Interviewer: The target is a hydrogenase maturation protease from an unclassified Chloroflexota bacterium, possibly one domain of it: MTSTHQQPGTLILGIGNPLLGDDGLGVRAVDILAGCDLPPQVSVMEAGTPGWGLATWLEGWSRAIIIDAVHMGRAPGTWRRFGPQDARLIAQDEVISLHEPGLANGLELAQALDLLPEEILIYGVEPGCCEPGQELSPAVISALPELVDAILSDLWNGRTKHG

The starting design is a 71-residue minibinder: NRERRRRVRREIRETFSREEMEILSVILEILAAELLILLEEQKESGGEGVEEIKRRLRETLFMYDNVNILL

Computed backbone of the complex, before any changes:
């Protein structure tokens, strides 16, 4: 069922700076997804590090999947899927610090402006090294196929499977 | 629209130094945070000013986005 006030379809949004090693993992993931067979009405975009501006990227979409590097205190390449309930916890700064305070602030602002998509999922991946000029670490590269498969599963099924 | 964003970005680049844009970015963050607090207060009190505050917040975000893409 499409929202009467939102664009039908899904936004896949990669966050991060590809010039800073593993900080670019979200951009790399969306590059891979852009080459995949995707359901109709899926848009794949990279947003850099939007901070407060995340709200404007989300505006008008009925569903969004955000991919970002997240410090979770785990081994590099470990990833977690945050569902709609978990997205509210991140916006309240109660779960895990995302890439920068601006992401959490952007989600909070989107909620306050009634701009959050009806469905929102966040895939957070633990980075290894985010130094300038570095390539993606082997641990993050090794995690990407499974991450992409999980995202494709969410795209084709249209709902979270994480319980 | 794209043309409006492009025109605004050019005006910003021609008007402000990088240091001034960094200061403007901070000011816009502070304004956004203050407007968010005010928005939540108005929603709780019955919301007569909610739409105007939302409009100002969207304008603040528009400027924030256009400043930060240049930094």
């Amino acid at each position: 069922m499409t929202s009467t006030h939102q664009q039908p379809g899904t936004l896949i949004l990669g966050i991060g700076n590809p010039l800073l090693g593993d900080d670019g993992l979200g951009v790399r993931a969306v590059d891979i997804l852009a080459g995949c067979d995707l359901p109709p009405q899926v848009s794949v975009m990279e947003a850099g590090t939007p901070g407060w501006g995340l709200a404007t990227w989300l505006e008008g979409w009925s569903r969004a999947i955000i991919i970002d590097a997240v410090h979770m205190g785990r081994a590099p390449g470990t990833w977690r899927r945050f569902g709609p309930q978990d997205a509210r916890l991140i916006a309240q700064d109660e779960v895990i610090s995302l890439h920068e305070p601006g992401l959490a602030n952007g989600l909070e602002l989107a909620q306050a402006l009634d701009l959050l998509p009806e469905e929102i999922l966040i895939y957070g991946v633990e980075p290894g090294c985010c130094e300038p000029g570095q390539e993606l670490s082997p641990a993050v590269i090794s995690a990407l196929p499974e991450l992409v498969d999980a995202i494709l599963s969410d795209l084709w099924n249209g709902r979270t499977k994480h319980g | 629209n794209r043309e409006r964003r492009r025109r605004v970005r050019r005006e910003i680049r021609e008007t402000f130094s990088r240091e001034e844009m960094e200061i403007l970015s901070v000011i816009l963050e502070i304004l956004a945070a203050e407007l968010l607090i005010l928005l939540e207060e108005q929603k709780e009190s019955g919301g007569e000013g909610v739409e105007e505050i939302k409009r100002r917040l969207r304008e603040t975000l528009f400027m924030y986005d256009n400043v930060n893409i240049l930094l």

Where do they meet?

Designer: The binder's second and third helices lie against the target's W52, T56, L109, A112 and L113, a largely hydrophobic patch flanked by acidic E108 and D114. Every structure and binding effect here is predicted, with nothing made or measured. Each step edits the best design so far, the template.

Interviewer: The binder's L36, in helix 2, packs against target L109. What does L36G do?

Designer: It is expected to hurt, and no reliable pose emerges. Glycine probably gives up both packing and helix stability.

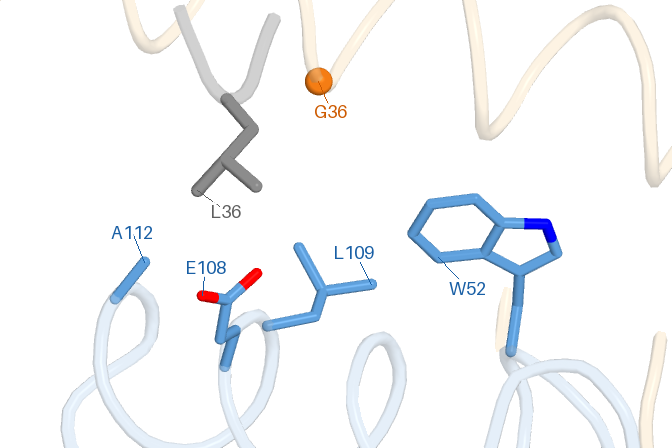
L36G beside target W52, E108, L109 and A112, with the old side chain gray, the new one orange and target residues blue. Each close-up shows one of several predicted models, with close polar atoms joined by dashes; the text follows the consensus of the predictions, so the two can differ.

Interviewer: And E29R, where the helix 2 glutamate rests on target W52?

Designer: The prediction is about level, so the template stays. The pose is too uncertain to interpret.

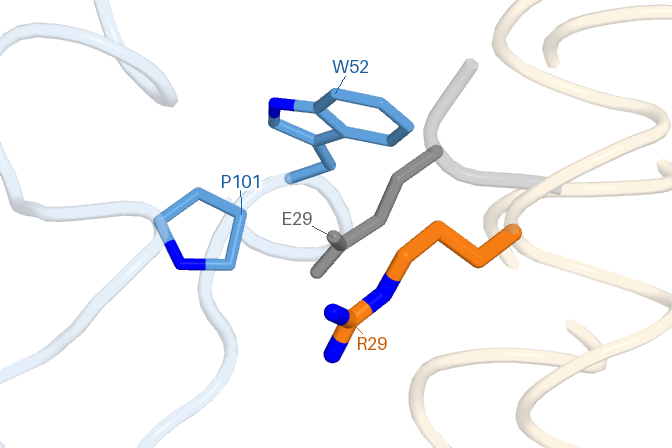
E29R with target W52 and P101.

Interviewer: What about L36Y, replacing the leucine against target L109?

Designer: Predicted affinity is higher, and this becomes the template. Tyrosine keeps that packing and hydrogen-bonds to target E108, which likely suits a spot where hydrophobic surface meets charge. Binder R5 also reaches target W57, and binder E40 no longer sits near the like-charged E108, though binder L57 loses target L109.

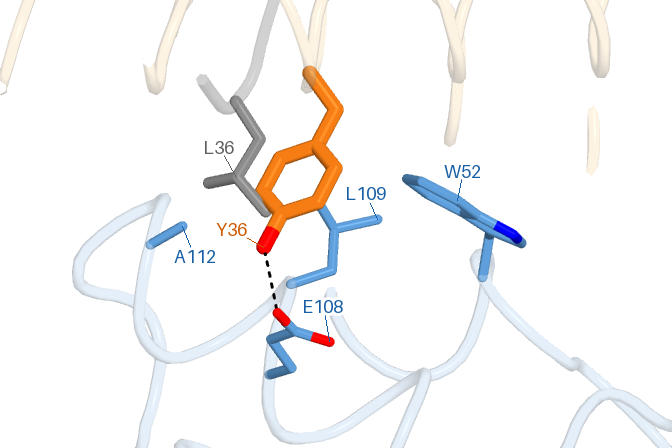
L36Y among target W52, E108, L109 and A112.

Interviewer: Next is E11A/I69R. Binder E11, in helix 1, has no lasting contact, and I69, in helix 3, grazes target A47.

Designer: The pair is predicted to improve binding and is kept. R69 forms a salt bridge with target E46, hydrogen-bonds to the backbone of E46 and A47, and packs on A47. Binder R2 gains a bond to target V44's backbone. A11 stays out of contact, so arginine is the likelier contributor, though neither edit is tried alone.

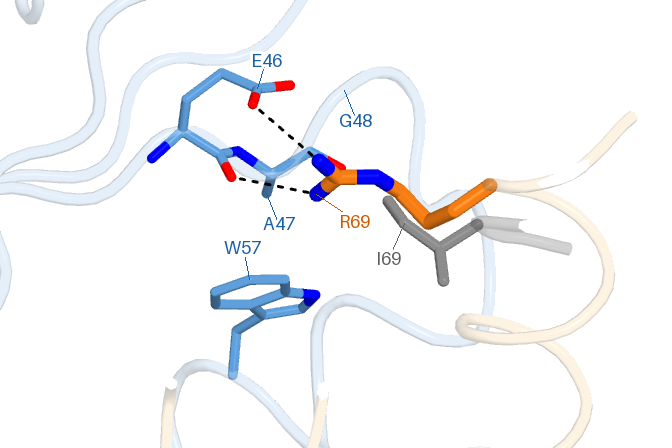
I69R near target E46, A47, G48 and W57.

Interviewer: How does Y36L/F62Y fare? Binder Y36 bonds to target E108 and packs on L109 and A112, while F62, in helix 3, lies on target T56.

Designer: It comes out far behind in the prediction, without a dependable pose. Giving up the earlier tyrosine gain plausibly matters, but the added hydroxyl at 62 may cost something too.

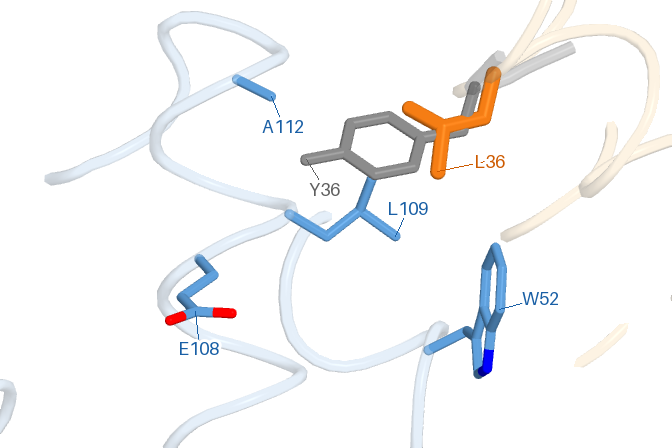
Y36L with target W52, E108, L109 and A112.

Interviewer: Then L39F/L61E. Binder L39, in helix 2, brushes target A112 and L113, and L61, in helix 3, sits against target W52 and L109.

Designer: These are expected to hurt badly, and the binder cannot be placed with confidence. Burying a charge against hydrophobic residues is a likely penalty, though the bulkier F39 could share the blame.

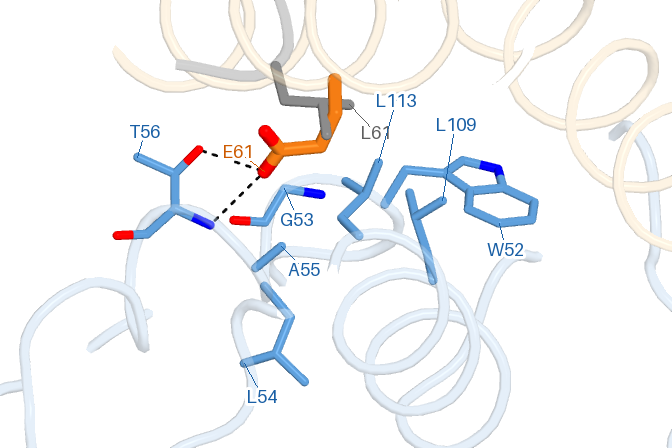
L61E amid target W52, A55, T56, L109 and L113.

Interviewer: What if L61M alone replaces that leucine on target W52 and L109?

Designer: Predicted affinity is much lower. Methionine keeps both contacts and adds target A55 and L113, while binder R2 loses its bond to target V44 and binder R58 leaves target L113. The contacts don't readily explain so large a drop; perhaps a long, flexible chain fits poorly here.

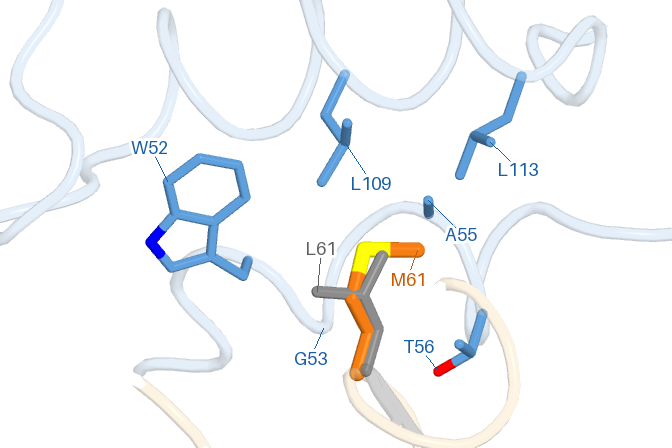
L61M with target W52, A55, L109 and L113.

Interviewer: In R2M/I27E, binder R2, in helix 1, starts out bonded to target V44's backbone, and I27, in helix 2, has no regular contact. What happens?

Designer: The variant comes out ahead in the prediction and takes over as template. M2 packs on target M45 and W57, E27 makes no lasting contact, and binder R69 loses its bond to target E46's backbone. Nonpolar packing may suit this edge better, but the edits' effects aren't separated.

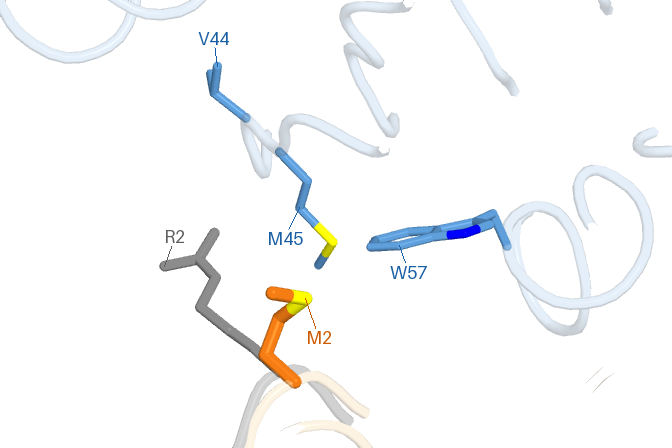
R2M beside target V44, M45 and W57.

Interviewer: And E29Y/K54V? Binder E29 just skims target W52, while K54, in helix 3, packs on target L113 and forms a salt bridge with D114.

Designer: Together they are predicted to impair binding severely. Y29 packs on W52 and V54 still meets L113, but the salt bridge is gone. That loss is a reasonable suspect, although tyrosine isn't cleared.

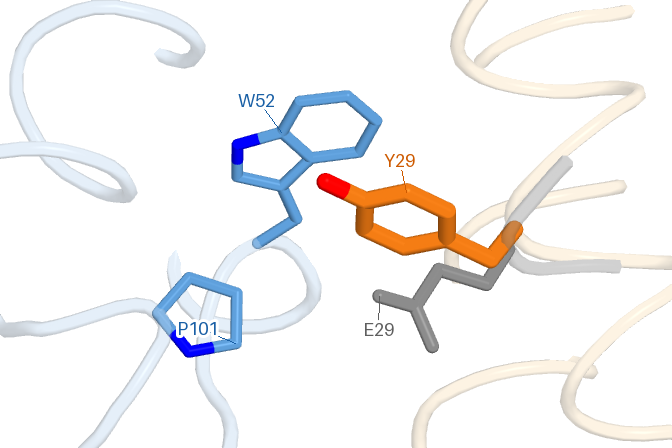
E29Y near target W52 and P101.

Interviewer: Binder R58, in helix 3, has a salt bridge to target E59 and leans on L113 and L115. What comes of R58F?

Designer: It is expected to help, and it carries forward. Phenylalanine packs on target T56, E59 and L115. The ring's fit seems to outweigh the salt bridge, perhaps because water weakens exposed charge pairs.

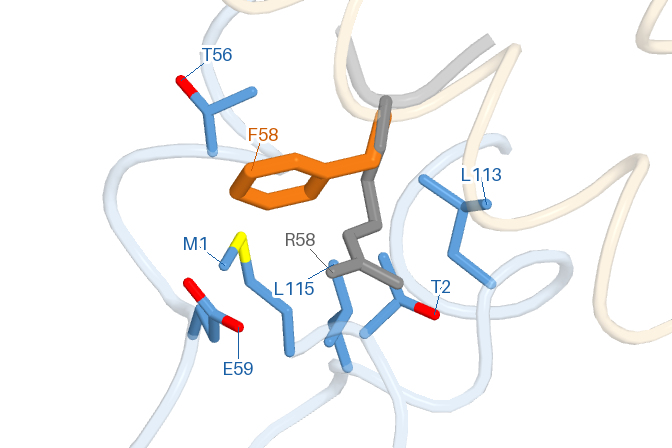
R58F with target T56, E59, L113 and L115.

Interviewer: What about V8T/S25F, in binder helices 1 and 2, where neither residue steadily touches the target?

Designer: Predicted affinity rises, and both join the template. Neither new residue makes steady contact either, but binder N68 gains a hydrogen bond to target T49's backbone. Any effect is presumably indirect, and the contacts don't reveal which edit matters.

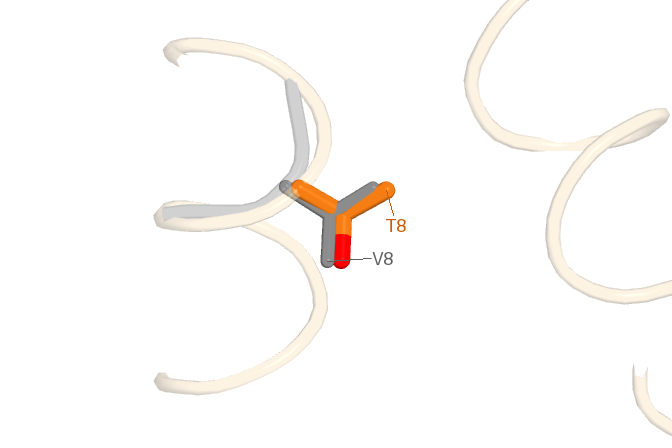
V8T, with no target residue close enough to be drawn.

Interviewer: Take L61V, again at the leucine between target W52 and L109.

Designer: Predicted binding is about unchanged, so leucine stays. Valine holds both contacts and adds target G53. Binder L57 picks up target L109 and binder D65 meets target P50, while binder E29 leaves W52. A compact, branched hydrophobic side chain apparently fits.

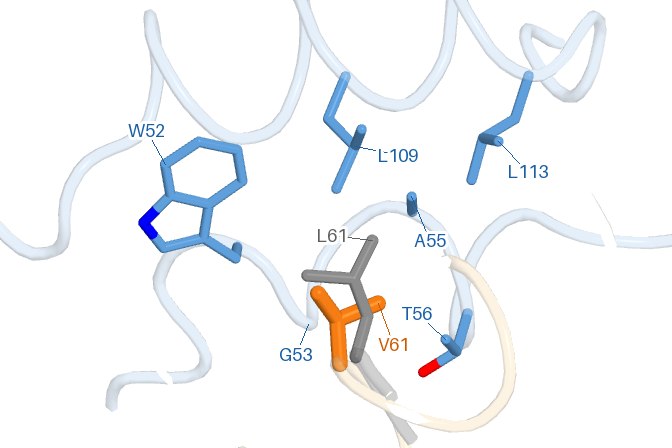
L61V among target W52, G53 and L109.

Interviewer: How about K43N/L61Q? Binder K43, in helix 2, hydrogen-bonds to target A112's backbone, and L61 still lies on target W52 and L109.

Designer: The pair falls far behind in the prediction, with no trustworthy pose. Glutamine would put a polar group on a hydrophobic patch, and asparagine may be too short to reach A112. Either could be responsible.

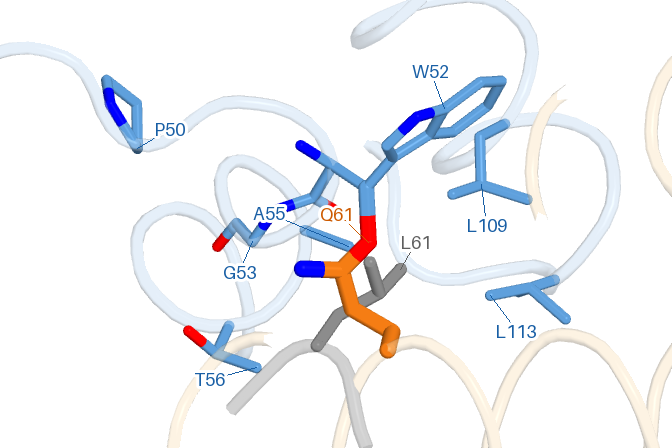
L61Q with target W52, A55, T56, L109 and L113.

Interviewer: What does E29R do on the current template, where the glutamate packs on target W52?

Designer: It is expected neither to help nor to hurt, and isn't adopted. Arginine packs on W52 too, suggesting that the side chain's carbon stem matters more than its charge.

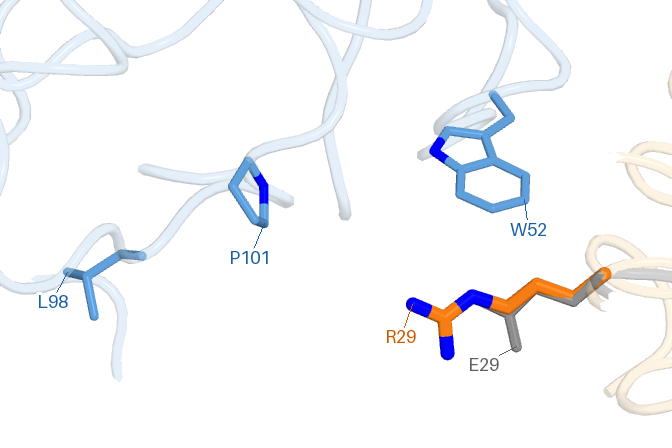
E29R beside target W52, L98 and P101.

Interviewer: Now L61N/N68H, both in helix 3. Binder L61 contacts target W52 and L109, and N68 bonds to target T49's backbone.

Designer: Predicted affinity drops sharply. H68 retains its bond, but N61 keeps only L109. Binder E29 and A32 also lose W52, and binder Y36 stops packing on target E108, though binder L57 gains L109. The lost packing around W52 points to asparagine, without isolating it.

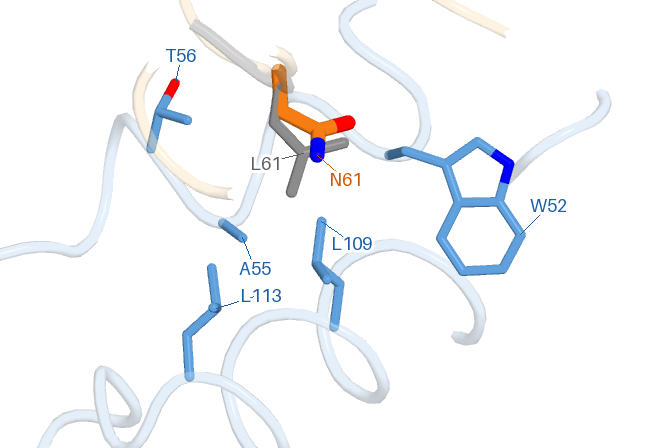
L61N near target W52, T56 and L109.

Interviewer: And L61E/Y64Q? Both helix 3 residues rest on target W52, with L61 also on L109.

Designer: This is predicted to impair binding greatly, and no convincing pose appears. Swapping both for polar side chains probably strips W52 of much of its hydrophobic cover.

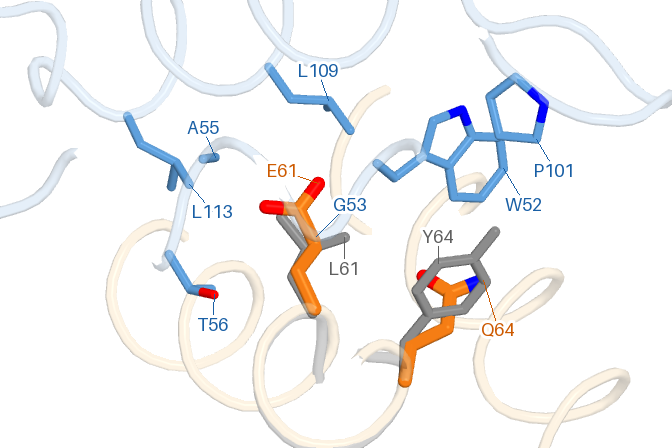
L61E/Y64Q laid onto the template's pose, with target W52, T56, L109 and L113.

Interviewer: What of I30T/E40I, in helix 2? Binder I30 has no persistent contact, and E40 grazes target A112.

Designer: The prediction hardly moves, and the template stands. T30 stays out of contact, I40 only brushes A112, and binder K54 adds packing on target D114. Both positions seem peripheral.

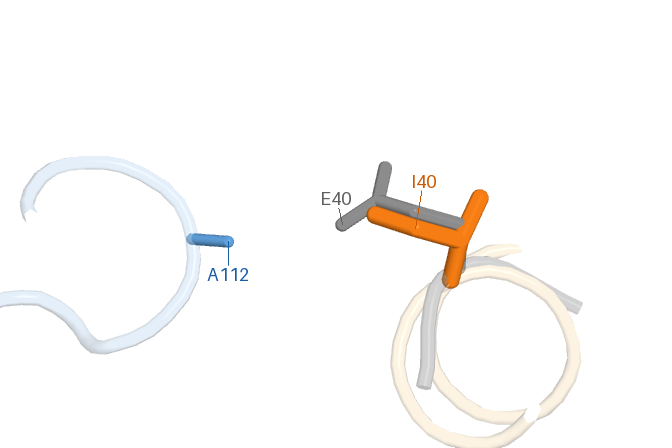
E40I beside target A112.

Interviewer: Which design is best overall?

Designer: The one carrying R2M/V8T/E11A/S25F/I27E/L36Y/R58F/I69R. It comes out far ahead of the start in the prediction, with a confidently modelled interface: NMERRRRTRRAIRETFSREEMEILFVELEILAAELYILLEEQKESGGEGVEEIKRRLFETLFMYDNVNRLL

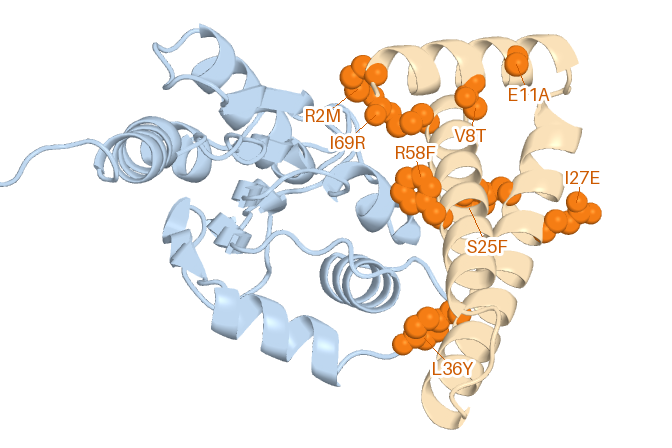
The final complex, with the target pale blue, the binder pale orange and side chains that differ from the start as orange spheres.

Interviewer: So what does this target want from a binder?

Designer: The predictions favor hydrophobic cover for target W52 and L109, with a compact, branched side chain, leucine or valine, at binder position 61 and Y64 alongside. They favor tyrosine at 36, to pack on target L109 and bond to E108, and phenylalanine at 58, against target T56, E59 and L115.

At the edges, the favored design has M2 on target M45 and W57, R69 paired with target E46, K54 with target D114, and K43 and N68 bonded to the target's backbone, though none of these is edited in isolation. Binder positions 30 and 40 look tolerant, and 29 accepts either charge.

The predictions argue against glycine at 36 and methionine at 61. They also caution against polar or charged residues at 61, since every variant carrying one, always alongside another edit, has much lower predicted affinity.